The starting design is a 74-residue minibinder that lays two helices against a PEP-CTERM protein-sorting domain-containing protein from Edaphobacter, covering a patch of strands and the loops around them.

Target sequence: MKLGRFACLLALPAALTLTTLAAHADTFDWSLTGPAASLGGFPGTGSGTLTATQSTGDEWVINSITGTFDDSAITGLVKFEFSDNLLFPNSTFLDTDGLGFETANGTEVNVWSAYAPGSTDITPGNNYSEIVSGSGFGVGTFSLTPVAATPEPSTLVLFGTGLLSAAGVARRRSLRS

Starting binder: NEILKKILEIIKEAFDEVAPILHKLFELAKKEDDEKLKKLARELSKILVDLDDAYNEVKAIKDEEDKDKDDKDK

On helix 1 of the binder, Lys12 and Phe15 rest against the target's loop residue Leu39, while Leu22, His23 and Phe26 cover its strand residues Phe137, Gly136, Trp112 and Ile131. On helix 2, Lys38 forms a salt bridge with the target's Asp97, Ser45 hydrogen bonds to its Trp112, and Leu48 leans on its Phe137. Further along, the binder's Asp52 and Asp53 hydrogen bond to the target's loops.

Each mutant is made from the best design so far and compared with it. The structures and effects on binding all come from a prediction model, so they are presumably sensible guesses rather than measurements.

## Reversing a charge at position 52

What does Asp52Lys do to the binder? The mutant ranks far lower. The aspartate, on helix 2, hydrogen bonds to the target's Ser38, Asn126 and Leu39 backbone, and with lysine there is no longer a reliable prediction of how the binder sits. A long, positive side chain probably cannot stand in for a short one that accepts hydrogen bonds.

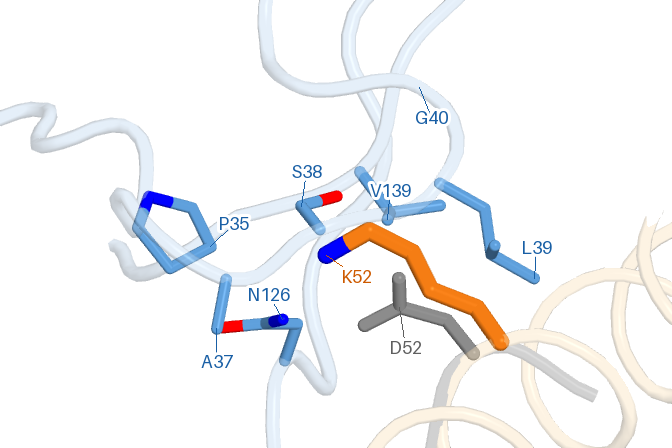
Asp52Lys laid onto the earlier design's pose, with the old side chain in gray, the new one in orange, and target residues including Ser38, Leu39 and Asn126 in blue. The close-ups each come from a single predicted structure, whose polar contacts are dashed; only those that persist from model to model count as bonds in the text.

## Threonine at position 45

How does Ser45Thr fare? It ranks lower. The helix 2 serine hydrogen bonds to the target's Trp112 and nestles against both that ring and Phe137. Threonine keeps a hydroxyl, yet the binder's placement becomes uncertain, which suggests there is little room for the added methyl group.

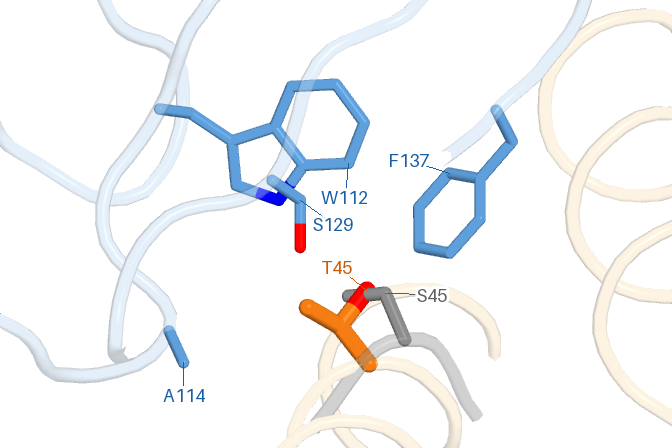
Ser45Thr beside the target's Trp112 and Phe137.

## Leucine at position 11

Does Ile11Leu make a difference? The ranking is about the same, so isoleucine stays. Both side chains only graze the target's Leu39 from helix 1. Elsewhere, the binder's Arg42 picks up a contact with the target's Phe82, to no evident benefit.

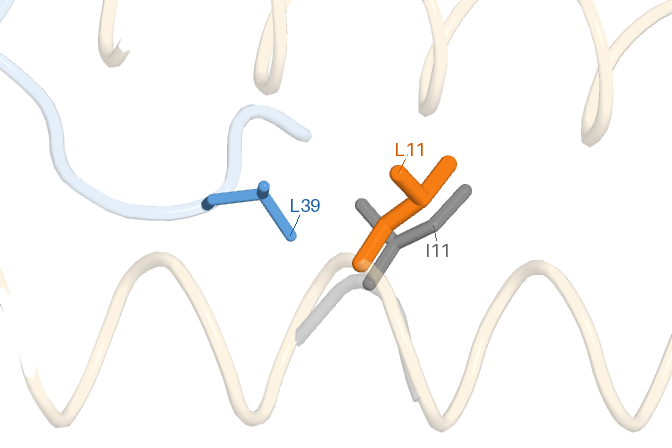
Ile11Leu near the target's Leu39.

## Isoleucine at position 48

What comes of Leu48Ile? This mutant ranks far lower. Leucine reaches from helix 2 to the target's Phe137, whereas the isoleucine version cannot be placed with confidence. The two are equal in size, so shape is the likely cause: isoleucine branches closer to the backbone and may meet the ring less comfortably.

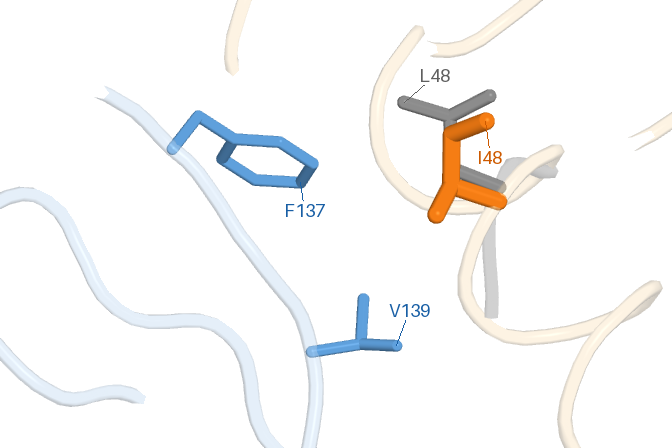
Leu48Ile with the target's Phe137 and Val139.

## Tyrosine at position 45

Where does Ser45Tyr land? It ranks far below the starting design. Serine's snug fit against the target's Trp112 and Phe137 gives way to a complex with no dependable arrangement. Together with the threonine result, this points to a tight space in which more bulk costs more.

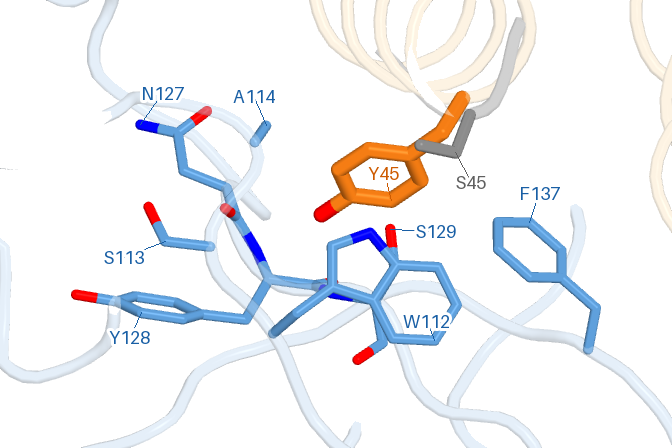
Ser45Tyr laid onto the earlier design's pose, among the target's Trp112, Ala114, Ser129 and Phe137.

## Glutamine at position 56

What is the effect of Asn56Gln? The design ranks far lower. The helix 2 asparagine only brushes the target's Ser38 and Asn126, yet lengthening it by one carbon leaves the binder's position in doubt. Such light contacts do not explain so large a drop.

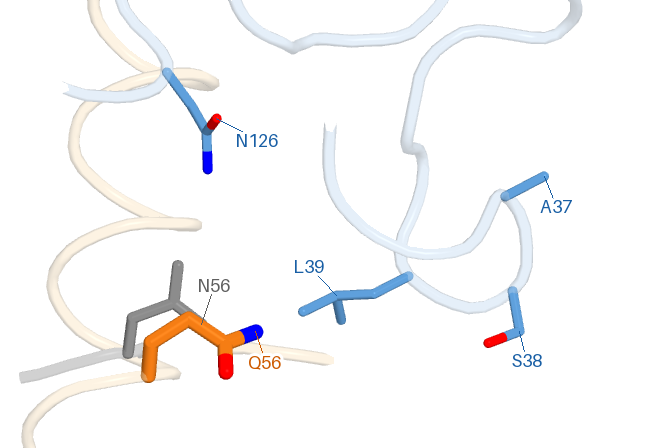
Asn56Gln near the target's Ala37, Ser38, Leu39 and Asn126.

## Phenylalanine at position 23

How does His23Phe compare? It ranks higher and becomes the best design so far. Histidine, on helix 1, rests on the target's Gly136, while phenylalanine also covers Ile131, Gly134 and Ser135. A nonpolar ring plausibly suits this surface of isoleucine and exposed backbone. The binder's Lys30 also gains a salt bridge to the target's Glu108, which may contribute.

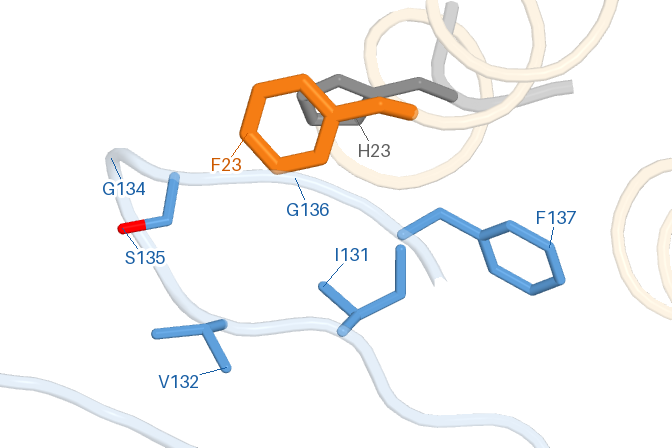
His23Phe with the target's Ile131, Gly134, Ser135 and Gly136.

## Histidine at position 42

With Phe23 in place, what does Arg42His do? The mutant ranks lower. Arginine extends from helix 2 to form a salt bridge with the target's Asp97. Histidine instead touches the target's Trp112 and hydrogen bonds to its Thr96 backbone. Shorter and mostly uncharged, it apparently cannot make up for the lost charge pair.

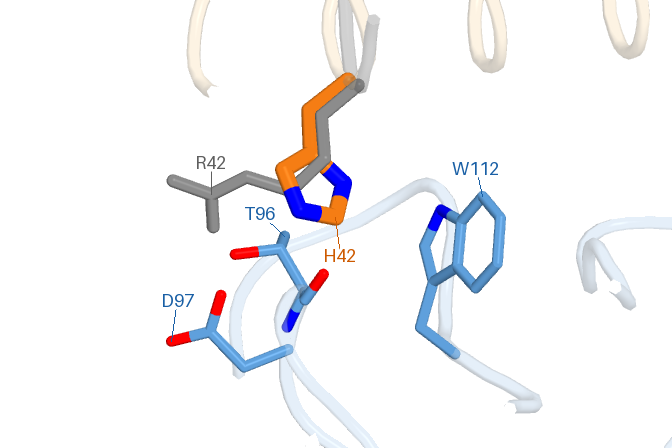
Arg42His beside the target's Thr96, Asp97 and Trp112.

## Leucine at position 15

What happens with Phe15Leu? It ranks far lower. Phenylalanine lies against the target's Leu39 and Gly40, while the smaller leucine hardly reaches Leu39. Along helix 1, Phe23 loses the target's Ile131 and Gly134, and Phe26 loses its Phe82, although the binder's Lys39 gains a contact there. The ring at position 15 may help seat the whole helix.

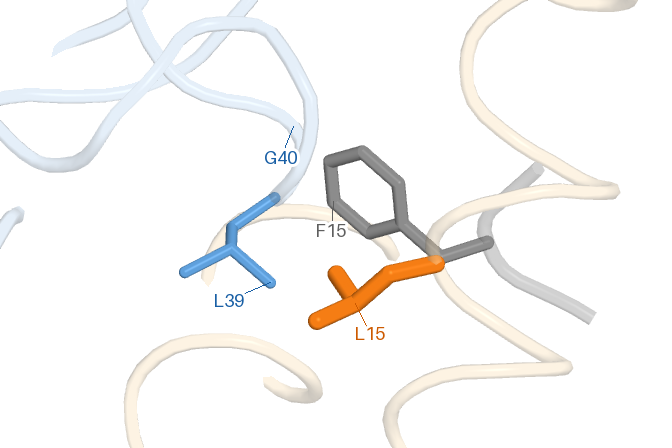
Phe15Leu next to the target's Leu39 and Gly40.

## Tryptophan at position 15

And what about Phe15Trp? This one ranks higher, and Trp15 joins Phe23 in the best design so far. Tryptophan keeps the contacts with the target's Leu39 and Gly40 and extends to its Phe137 and Val139. Bridging loop and strand with one large ring seems to outweigh the contact lost between the binder's Phe23 and the target's Gly134.

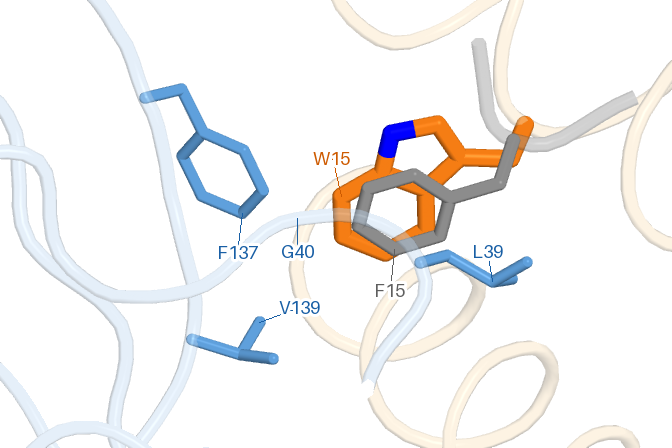
Phe15Trp with the target's Leu39, Gly40, Phe137 and Val139.

## Histidine at position 52

How does the binder take Asp52His? It ranks far lower. Histidine retains the hydrogen bond to the target's Leu39 backbone and touches Pro35, but gives up the target's Asn126 and Ser38. The binder's Arg42 also loses its salt bridge, and its Lys46 leaves the target's Ala114. As with lysine, the likely lesson is that these loops favor a compact carboxylate.

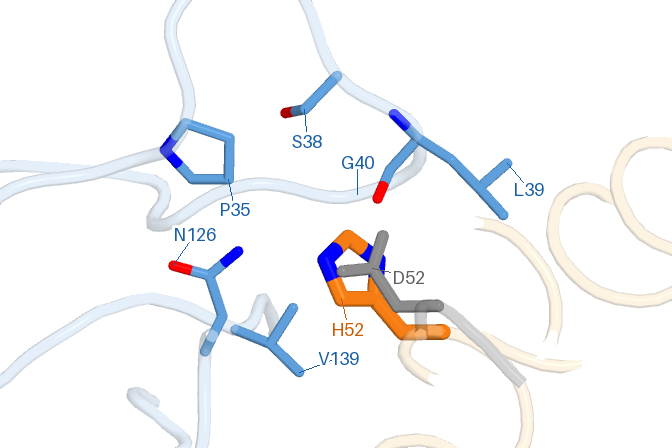
Asp52His among the target's Pro35, Ser38, Leu39 and Asn126.

## Arginine at position 38

Does Lys38Arg move the ranking? It stays roughly level, and lysine is kept. Either side chain on helix 2 lies against the target's Phe82 and pairs with its Asp97, so a long, positive residue of either kind appears to serve.

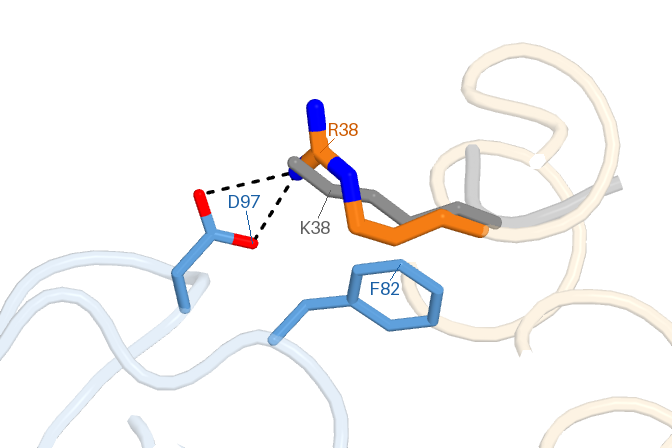
Lys38Arg beside the target's Phe82 and Asp97.

## Tyrosine at position 11

What follows from Ile11Tyr? The ranking is essentially unchanged, and the replacement is not carried forward. Tyrosine skims the target's Leu39 just as isoleucine does, though the binder's Leu51 now meets that residue. Position 11 looks too peripheral for these replacements to matter.

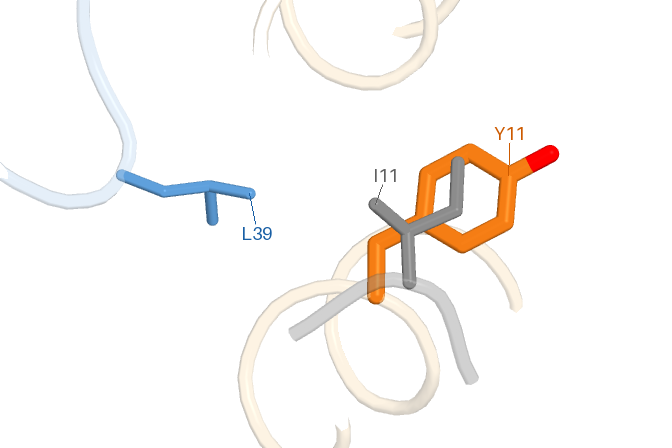
Ile11Tyr near the target's Leu39.

## Tyrosine at position 15

How does Trp15Tyr turn out? The mutant ranks far lower. Tyrosine holds on to the target's Leu39 and Gly40 and adds a hydrogen bond to the Gly40 backbone, but it loses Phe137 and Val139. The binder's Arg42 also sits less closely against the target's Asp97. The new polar bond is probably poor compensation for tryptophan's broad nonpolar coverage.

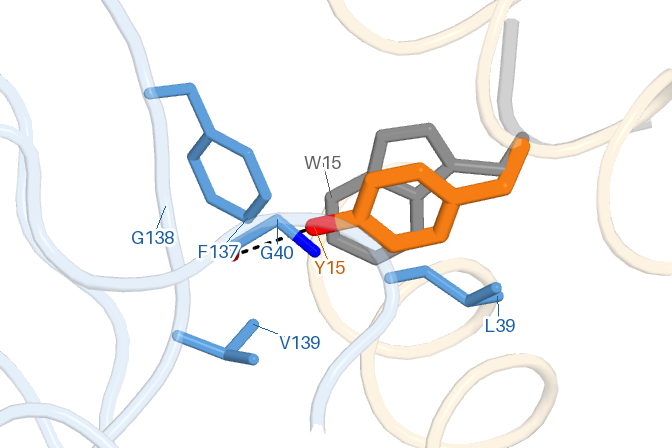
Trp15Tyr with the target's Leu39, Gly40, Phe137 and Val139.

## Tryptophan at position 46

Where does Lys46Trp leave the design? It ranks far below the best design so far. Lysine, on helix 2, lies along the target's Ala114 and Tyr115, while tryptophan keeps Ala114 and trades Tyr115 for Thr96. A slim, flexible chain may follow this loop better than a rigid ring, though the contacts hardly account for the size of the fall.

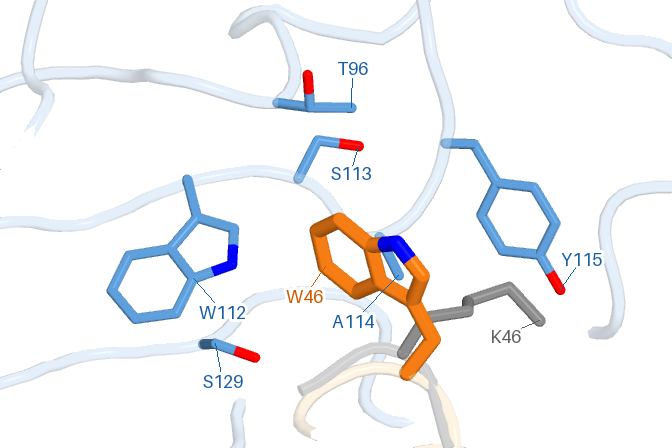
Lys46Trp among the target's Thr96, Ala114 and Tyr115.

## Glutamate at position 22

What does Leu22Glu bring? The design ranks far lower. Both side chains reach from helix 1 to the target's Phe137, but glutamate puts a charge against a nonpolar ring, where shedding water is likely to be costly. The binder's Arg42 also loses its hold on the target's Thr96 and Asp97, salt bridge included.

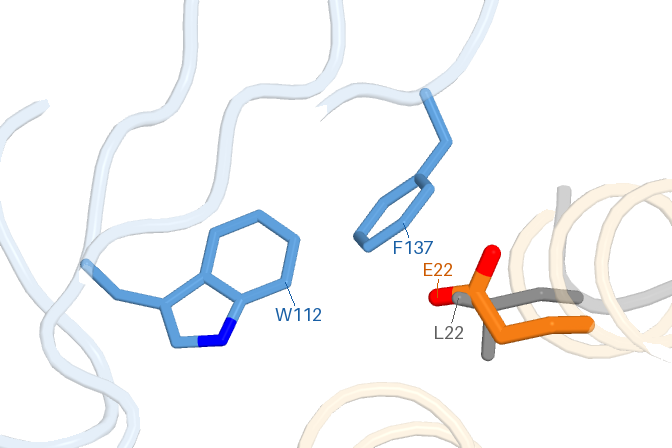
Leu22Glu beside the target's Trp112 and Phe137.

## Leucine at position 23

How does Phe23Leu fare? It ranks higher and becomes the best design so far. Leucine keeps phenylalanine's contacts with the target's Ile131 and Gly136 and adds Phe137. Since both outrank histidine, the position seems to favor nonpolar character, with leucine's branched tip perhaps fitting better than a flat ring.

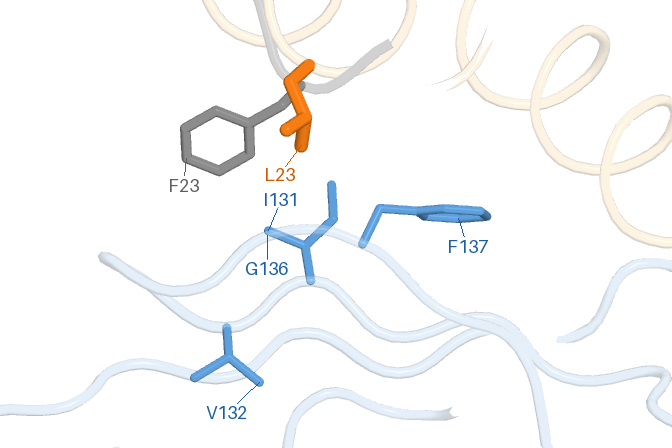
Phe23Leu with the target's Ile131, Gly136 and Phe137.

## The resulting design

The best design overall is Phe15Trp+His23Leu. It ranks far higher than the starting design, and its interface is predicted with confidence.

Final binder: NEILKKILEIIKEAWDEVAPILLKLFELAKKEDDEKLKKLARELSKILVDLDDAYNEVKAIKDEEDKDKDDKDK

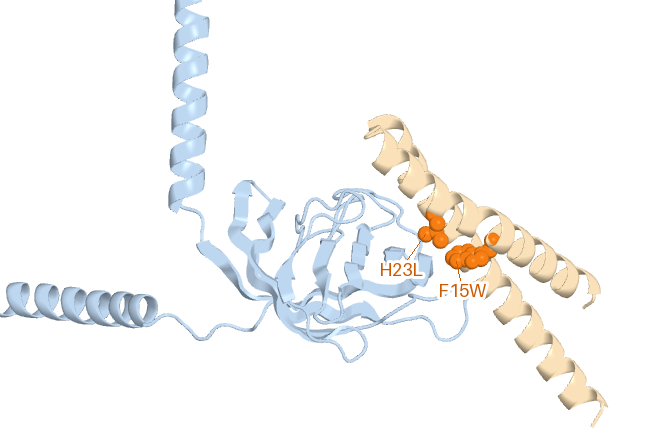
The whole final complex, with the target in pale blue, the binder in pale orange, and the side chains of Phe15Trp+His23Leu as orange spheres.

## What this target wants

The predictions favor a nonpolar center built around the target's Phe137. On the binder, that means tryptophan at position 15, large enough to span from the target's Leu39 loop to its strand, and leucines at 22, 23 and 48. Next to them, the binder's position 45 does best as a small serine, hydrogen bonded to the target's Trp112. The binder's Phe26 and Val49 extend the modelled packing, though neither is tested by a replacement.

Around that center, the predictions favor specific polar partners: the binder's Asp52 for the target's Leu39 backbone and Asn126, and its Arg42 for the target's Asp97. Binder position 38 accepts lysine or arginine, and position 11 tolerates isoleucine, leucine or tyrosine.

The changes to avoid in the binder, as far as predicted binding goes, are a smaller side chain at 15, a negative charge at 22, extra bulk at 45, tryptophan in place of Lys46, and the loss of Arg42 or Asp52. Even mild-looking replacements deserve care, since the predictions strongly prefer leucine to isoleucine at 48 and asparagine to glutamine at 56.